# Fitting an antibody to a protein-disulfide reductase

A proline in a Cys-Pro-Pro-Cys motif, the kind that thioredoxin-like enzymes use to exchange disulfides, marks this site on an animal protein-disulfide reductase. The binder is an antibody Fv, numbered sequentially along each chain.

Target: MVVELIKGKKFLTQKGEQIAAEKVLKDHKIICFYFSAHWCPPCRGFTPVLKDFYQEVGNEGDIAIIFVSSDRDEEQCKSYFNEHGDYLCLPYAERALKQKLSEKFEVKGIPTLVVCRSDGKLVTKQGRAEVMSKEPRALKREWLS

Starting antibody: VH: EVQLVESGGGLVQPKGSLKLSCAASGFKFDIFDMNWVRQAPGKGLEWVARIRNKKDNYVTYYADSVKDRFTISRDDSQSMLYLQMNNLKTEDTAMYYCVRHISRYWGQGTSVTVSS VL: DIQMTQSPASLSASVGETVTITCRASGNVLILVAWFQQKQGKSPQLLVYNAKTLRDGVPSRFSGSGSGTQYSLKINSLQPEDFGSYYCQHYYTTPYTFGGGTKLEIK

Computed backbone of the complex, before any changes:
């Protein structure tokens, strides 16, 4: 389960503050993993869309998003994260965890948005397509149902 | 529900000043970027200015046609957006709209007429 | 700056027809394009954003498409309430320019 993979790990806020994965799992009903990189043109098109989605529904405390970078170094990851919504980032040093998450969800390309419940159950691997085509509040209700 | 209500429009002479206000309700104002868009009589839509939200340090952007004459600002504690317009020109005559990014919500507009 | 070239500037059509309005961006806008409808004397209303996402409550006869520099709004089976003005806008980088508009009139 994804819960076991992230146990003991920490995520970063936009300000660089560390948040324990256990707290994120406790405080949210939906956990999303966003695989992306700035060098990827489709990612640069989708990231603003995901930011809009999060601005509309994410501040109610039900959804956490964790950016998982495929950028080529930490400086590019941090620079790109600044363009993202006010959500979380997997520390760039966690290359092993990024690989384990990619393998678990069978991530074959970017951008990819994987949506899980906080207990580790998979909701969808097609989160990008859903965010691209559905209104934020309707989609949140669907993910929580 | 989300509401945006503009005010402060009116008749003003060229080179004069005017300050527009937009009262926002029904959402957490401080997490959204805000814009002003205008429409001259019988003409199309023109983006005027943007102010980023608190997380993004309130960074501002302006159309070239208004740069250095207009100032966009906000007061998150009162959920207010402002547009200070200085050195007004006749070509600034328009309906001015308060718009929440990505333009899902528009106010009804406030009319500004710049005429001598 | 990125300009949006919208065509046609005006269009006459009958109820029940299908119409298409196009916008060409002078540079890649990465699907960050919206379409608005404006009825006379009213504020603009968002129909489509992110090139193809239909706003909640907008009839399914409206659809958006496109990528890169080419974007379209299609209205299938035109209804009497669809007549008015239509605008595209990109929001990729400032200035967030609008197309010149399309006036859709009953034939």
């Amino acid at each position: 389960m994804v819960v076991e993979l992230i146990k003991g790990k920490k995520f970063l806020t936009q300000k660089g503050e560390q948040i324990a994965a256990e707290k994120v799992l406790k405080d949210h009903k939906i956990i999303c993993f966003y695989f992306s990189a700035h060098w990827c043109p489709p990612c640069r098109g989708f990231t603003p869309v995901l930011k809009d989605f999060y601005q509309e529904v994410g501040n109610e405390g039900d959804i956490a998003i964790i950016f998982v970078s495929s950028d080529r170094d930490e400086e590019q990851c941090k620079s790109y994260f600044n363009e993202h919504g006010d959500y979380l980032c997997l520390p760039y040093a966690e290359r092993a965890l990024k690989q384990k998450l990619s393998e678990k969800f069978e991530v074959k390309g970017i951008p990819t948005l994987v949506v899980c419940r906080s207990d580790g159950k998979l909701v969808t691997k097609q989160g990008r397509a859903e965010v691209m085509s559905k209104e934020p509040r309707a989609l949140k209700r669907e993910w929580l149902s | 529900e989300v509401q945006l209500v503009e005010s402060g429009g009116g008749l003003v002479q060229p080179k004069g000043s005017l300050k527009l206000s937009c009262a926002a309700s029904g959402f957490k104002f401080d997490i959204f970027d805000m814009n002003w868009v205008r429409q001259a009589p019988g003409k199309g839509l023109e983006w005027v200015a943007r102010i980023r939200n608190k997380k993004d340090n309130y960074v501002t952007y302006y159309a070239d046609s208004v740069k250095d004459r207009f100032t966009i600002s906000r007061d998150d504690s009162q959920s207010m957006l402002y547009l200070q317009m200085n050195n007004l020109k006749t070509e600034d005559t328009a309906m001015y709209y308060c718009v929440r990014h990505i333009s899902r919500y528009w106010g009804q507009g406030t009319s500004v007429t710049v005429s001598s | 700056d990125i300009q949006m070239t919208q065509s046609p500037a005006s269009l006459s059509a009958s109820v029940g027809e299908t119409v298409t309005i196009t916008c060409r961006a002078s540079g890649n806008v990465l699907i960050l394009v919206a379409w608005f409808q404006q009825k006379q004397g009213k504020s603009p209303q968002l129909l489509v954003y992110n090139a193809k996402t239909l706003r909640d409550g907008v009839p399914s006869r409206f659809s958006g498409s496109g990528s890169g520099t080419q974007y379209s709004l299609k209205i299938n089976s035109l209804q009497p309430e669809d007549f008015g003005s239509y605008y595209c806008q990109h929001y990729y980088t400032t200035p967030y320019t609008f197309g010149g508009g399309t006036k859709l009139e009953i034939k």

Every structure and binding change here comes from a prediction model, not from an experiment. The starting antibody has no dependable modelled pose. Each round mutates the reference, meaning the best design so far, and is compared with it.

## The light chain near target Ser133

Problem: What does light-chain Thr53Ala, in CDR-L2, do?

Solution: Predicted binding is improved, and the variant becomes the reference. The antibody now has a credible pose, with Ala53 resting against target Ser133. A small side chain may let the loop approach closely, though there is no reliable earlier pose to compare.

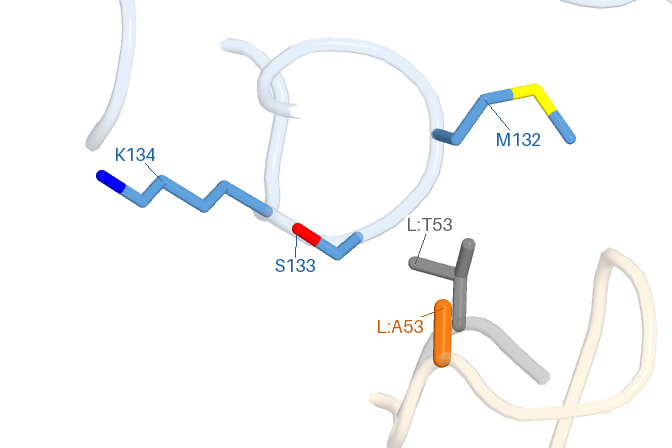
Light-chain Thr53Ala near target Met132, Ser133 and Lys134, with the old side chain gray, the new one orange and target residues blue. The close-ups each come from a single predicted structure, whose polar contacts are dashed; the text goes by what most predictions agree on, which may be fewer bonds.

## The heavy-chain loops around target Lys51

Problem: How do heavy-chain Ile31Ser (CDR-H1) and Lys55Asp (CDR-H2) fare together?

Solution: The pair comes out far behind in the prediction and is dropped. In the reference, the Ile31 backbone hydrogen-bonds to target Gln55, while Lys55 lies against target Gln14 and Asp86 and bonds to the His84 backbone. The variant has no settled pose. An aspartate might repel Asp86, but neither mutation is tested alone.

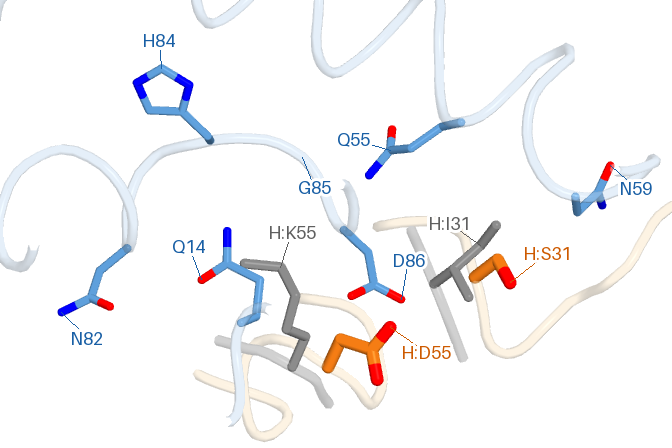
Heavy-chain Lys55Asp and Ile31Ser near target Gln14, Gln55, His84 and Asp86.

Problem: What follows from heavy-chain Asp56Tyr, in CDR-H2?

Solution: Predicted affinity decreases sharply, so the reference stands. Asp56 forms a salt bridge with target Lys51, and with tyrosine the model cannot place the antibody reliably. In this background, Lys51 may depend on that acidic partner.

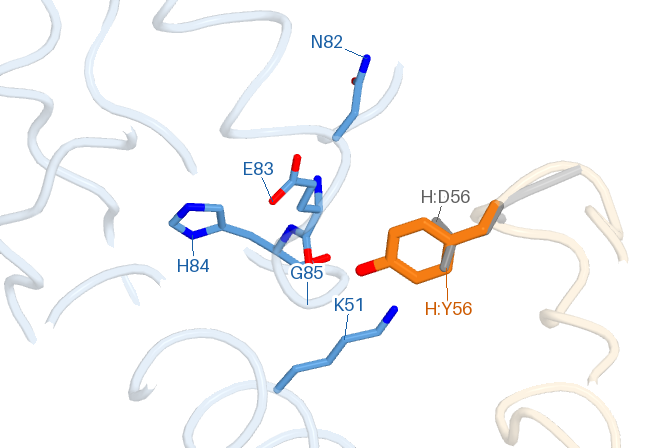
Heavy-chain Asp56Tyr, laid onto the earlier design's pose, near target Lys51, His84 and Gly85.

## The framework beside target Glu135

Problem: What is the effect of light-chain Tyr49Phe, a framework mutation?

Solution: Predicted affinity increases, and Phe49 is carried forward. Either ring lies against target Glu135, so the local contact does not explain the gain. Elsewhere, heavy-chain Arg104 switches its salt bridge from target Asp52 to Glu56 and meets Pro136, and heavy-chain Ile31 reaches target Asn59. Light-chain Leu30 and Leu32 leave target Pro41 and Gly45, respectively. Removing the hydroxyl may let the antibody settle differently.

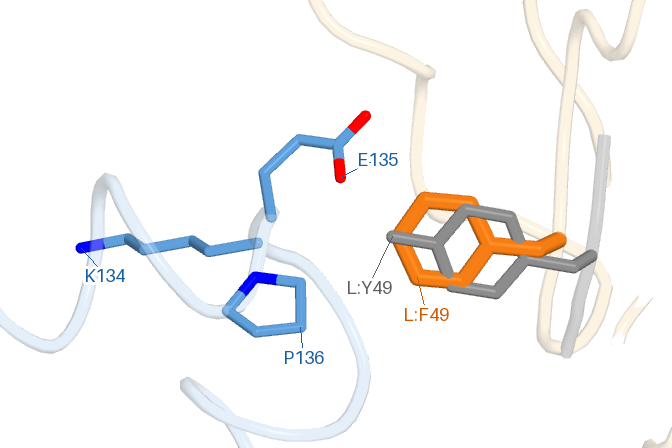
Light-chain Tyr49Phe near target Lys134, Glu135 and Pro136.

## Target Lys51 and its neighbors

Problem: What happens with heavy-chain Asp33Glu, in CDR-H1?

Solution: It comes out ahead in the prediction and joins the reference. Asp33 has no consistent target contact, whereas Glu33 forms a salt bridge with target Lys51. The extra methylene probably brings the same charge within reach. Heavy-chain Arg104 also regains target Asp52, while light-chain Leu32 slips off target Pro48.

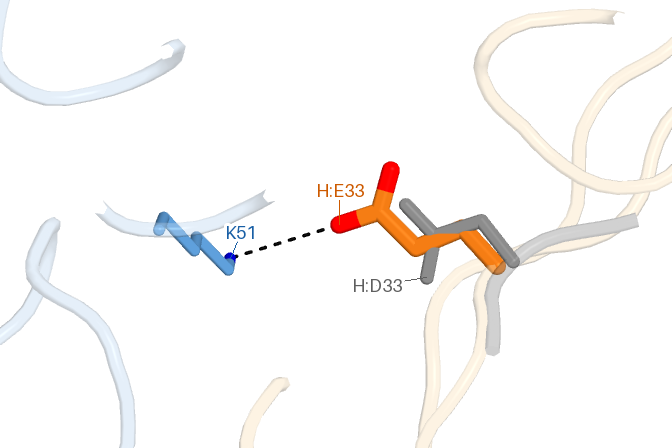
Heavy-chain Asp33Glu beside target Lys51.

Problem: How does the antibody respond to heavy-chain Arg52Gln, Asp56Tyr and His101Asn, together with light-chain Ile31His?

Solution: Predicted binding is improved, and all four are kept. In CDR-H2, Gln52 removes a positive charge close to target Lys51. Tyr56 gives up the salt bridge to lie along that lysine and hydrogen-bond to the backbone of target His84 and Asp86. Heavy-chain Lys55 is no longer close to Lys51 and loses its bonds to the target Asn82 and His84 backbone.

In CDR-H3, Asn101 hydrogen-bonds to target Asp52 and Gln55, where histidine only grazed Asp52. In CDR-L1, His31 keeps little of isoleucine's contact with target Met132.

No single mutation can take the credit. Still, the tyrosine that fared badly earlier is now accommodated, perhaps because Glu33 supplies Lys51 with an acid, or because Gln52 changes its surroundings.

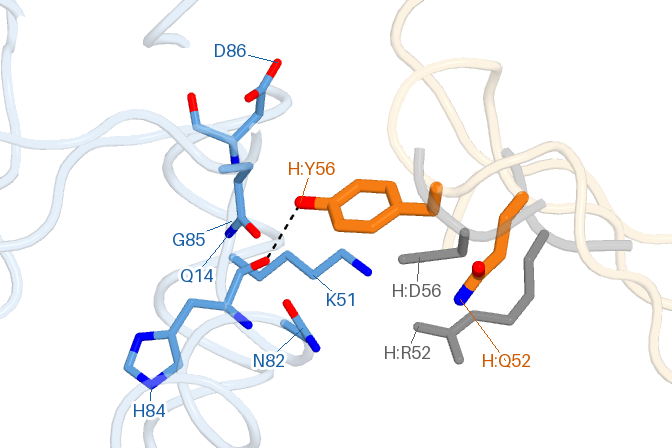
Heavy-chain Asp56Tyr and Arg52Gln near target Lys51, His84 and Asp86.

## The acidic flanks, target Glu135 and Asp86

Problem: Where does light-chain Arg55Tyr, in CDR-L2, leave the design?

Solution: Predicted binding is reduced, and arginine stays. Tyrosine still touches target Glu135 but cannot replace the salt bridge, which probably explains the decline. A new hydrogen bond from heavy-chain Glu33 to target Gln55 does not compensate, nor does relief of the like-charge pairing between light-chain Asp56 and Glu135.

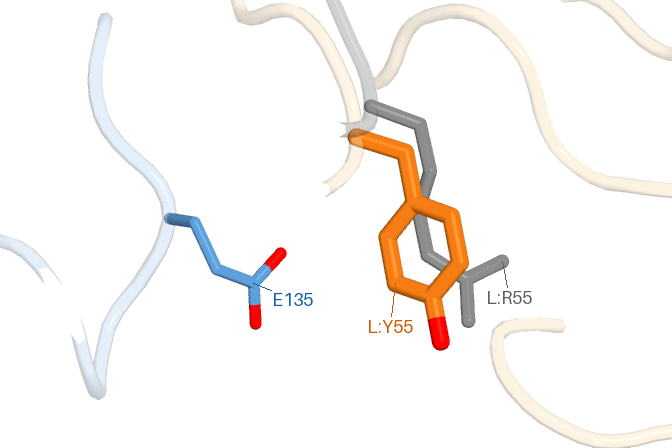
Light-chain Arg55Tyr beside target Glu135.

Problem: What does heavy-chain Lys55Ala do?

Solution: Predicted binding is essentially unchanged, so the reference holds. By now Lys55 lies against target Gln14 and Asp86 and forms a salt bridge with the latter. Alanine merely touches Asp86. That bridge seems dispensable, perhaps because ordering a flexible lysine costs about what it earns.

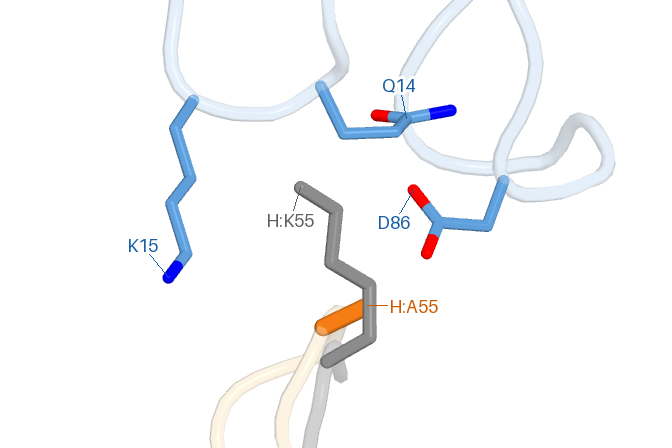
Heavy-chain Lys55Ala near target Gln14, Lys15 and Asp86.

## The light-chain loops and CDR-H3

Problem: How does light-chain Ala53Arg fare?

Solution: It falls far behind in the prediction and is discarded. Arginine keeps the contact with target Ser133 and adds a hydrogen bond to its backbone. However, light-chain Asn50 loses its bond to the target Met132 backbone, light-chain Phe49 leaves target Glu135, and heavy-chain Arg104 leaves target Pro136. The bulk plausibly pushes these neighbors away.

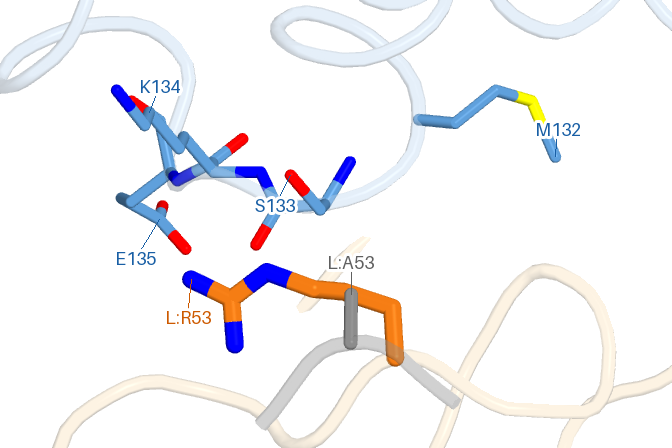
Light-chain Ala53Arg near target Met132, Ser133 and Glu135.

Problem: What comes of light-chain Asp56Glu, in CDR-L2?

Solution: Predicted affinity stays about level, and aspartate remains. Both residues touch target Glu135 and hydrogen-bond to it through their own backbone, which needs no particular side chain. Glutamate eases the close approach of negative charges, without evident benefit.

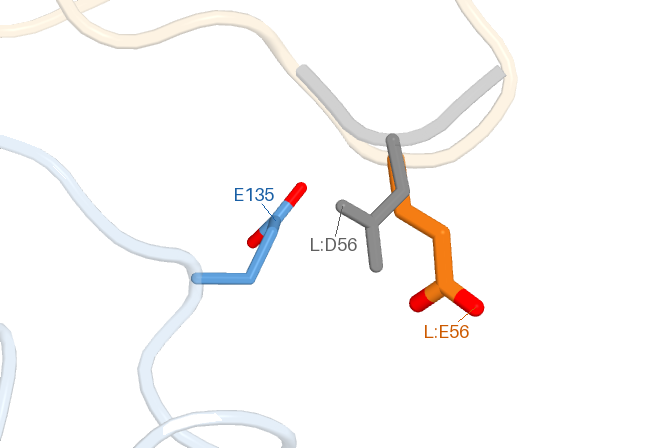
Light-chain Asp56Glu beside target Glu135.

Problem: What about light-chain Pro95Arg, in CDR-L3?

Solution: The variant roughly ties in the prediction and is not adopted. Neither residue makes lasting contact with the target, so the added charge apparently has nothing to engage.

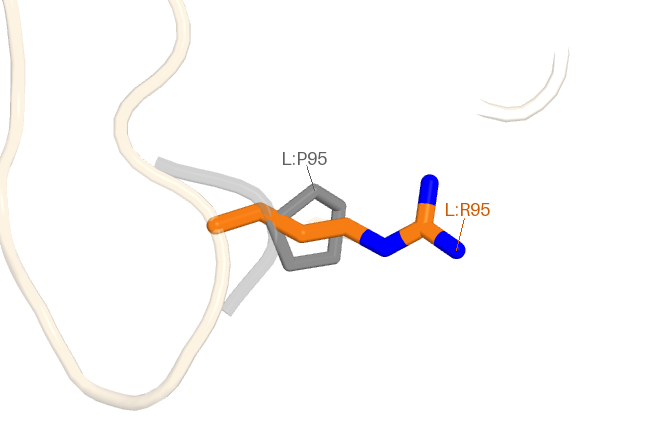
Light-chain Pro95Arg, with no target residue close enough to draw.

Problem: What results from heavy-chain Arg104Glu with light-chain Asn50Arg, Ala53Glu and Tyr92Leu?

Solution: Predicted binding is greatly reduced, and none is kept. No reliable pose remains. In the reference, Arg104 of CDR-H3 forms salt bridges with target Asp52 and Glu135, so glutamate would probably be repelled. Asn50 fits against target Val49 and Met132, and Ala53 against Ser133, where longer side chains may crowd the surface. Tyr92 has no regular contact. These possible causes cannot be separated.

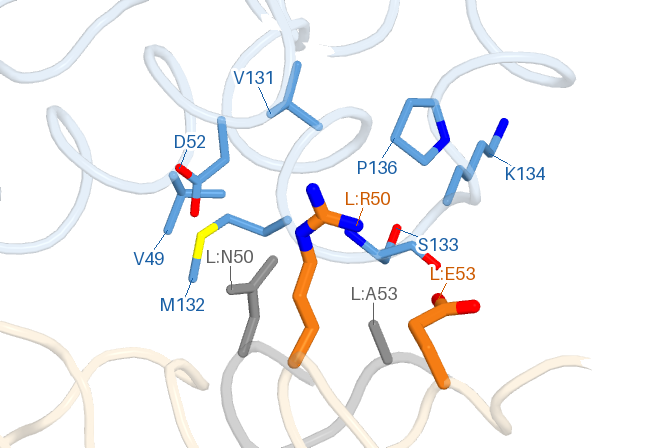
Light-chain Asn50Arg and Ala53Glu near target Val49, Met132 and Ser133.

## The rim of the interface

Problem: What do heavy-chain Lys55Thr and light-chain Val29Ile do together?

Solution: Predicted affinity increases, giving a new reference. Thr55 stays against target Gln14 and Asp86, replacing the salt bridge to Asp86 with a hydrogen bond. A compact hydroxyl-bearing side chain may fit more neatly than lysine while supplying a bond alanine lacks. Position 29, in CDR-L1, has no stable target contact before or after, but an indirect contribution remains possible.

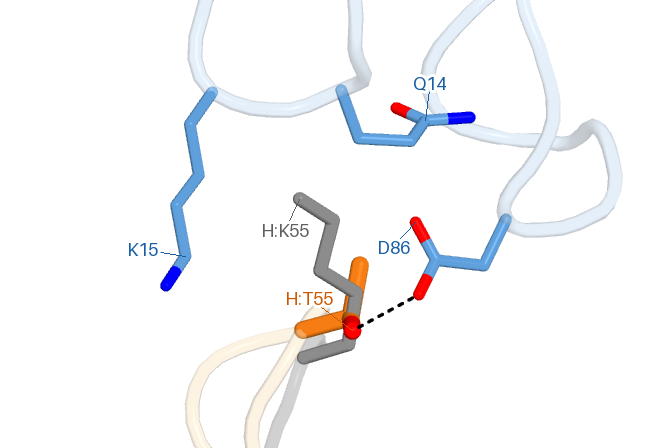
Heavy-chain Lys55Thr near target Gln14, Lys15 and Asp86.

Problem: How does heavy-chain Tyr105His, in CDR-H3, compare?

Solution: Predicted binding is much the same, so tyrosine stays. It only brushes target Glu56, and histidine makes no persistent contact, suggesting little is at stake here.

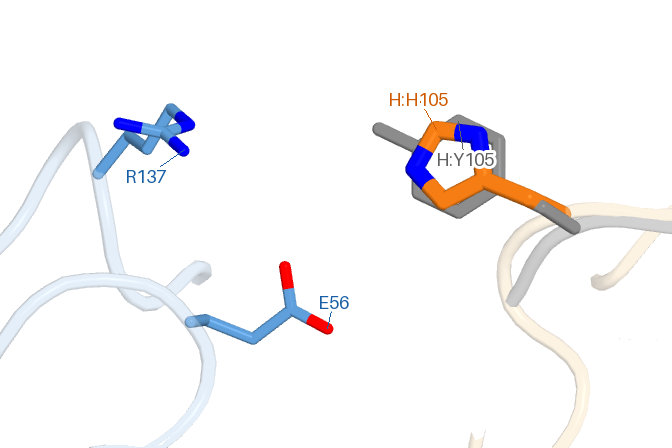
Heavy-chain Tyr105His near target Glu56 and Arg137.

## What this target wants

The best design overall is the reference that gained heavy-chain Lys55Thr and light-chain Val29Ile. It comes out far ahead of the start in the prediction, with a confidently modelled interface. It also carries heavy-chain Asp33Glu, Arg52Gln, Asp56Tyr and His101Asn, and light-chain Ile31His, Tyr49Phe and Thr53Ala.

Final antibody: VH: EVQLVESGGGLVQPKGSLKLSCAASGFKFDIFEMNWVRQAPGKGLEWVARIQNKTYNYVTYYADSVKDRFTISRDDSQSMLYLQMNNLKTEDTAMYYCVRNISRYWGQGTSVTVSS VL: DIQMTQSPASLSASVGETVTITCRASGNILHLVAWFQQKQGKSPQLLVFNAKALRDGVPSRFSGSGSGTQYSLKINSLQPEDFGSYYCQHYYTTPYTFGGGTKLEIK

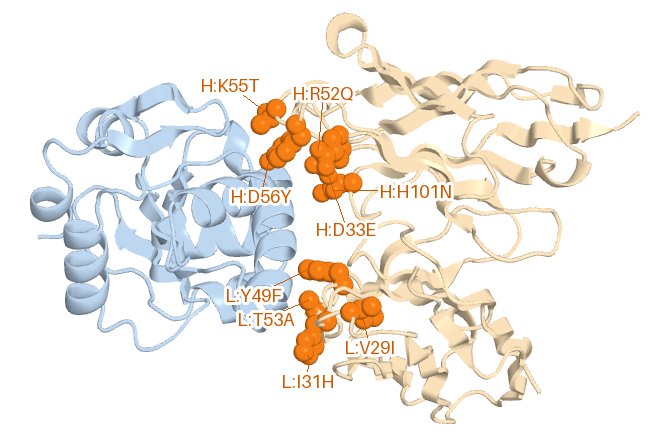
The final complex, with the target pale blue, the binder pale orange and side chains that differ from the start as orange spheres.

The predictions favor arginines facing the target's acidic patch: heavy-chain Arg100 at Glu56, heavy-chain Arg104 among Asp52, Glu56 and Glu135, and light-chain Arg55 at Glu135. They favor an acid long enough to reach target Lys51, supplied by heavy-chain Glu33. In that setting, heavy-chain Tyr56, Thr55 and Asn101 offer uncharged hydrogen-bonding partners to the target's His84–Asp86 loop, Asp52 and Gln55.

On the light chain, the predictions favor a close fit: small Ala53 at target Ser133, Asn50 at the Met132 backbone and nonpolar Phe49 at Glu135, with Leu30 and Leu32 covering the helix around target Gly45. They argue against bulk at light-chain 53, losing the charge at light-chain 55, and leaving target Lys51 without an acidic partner.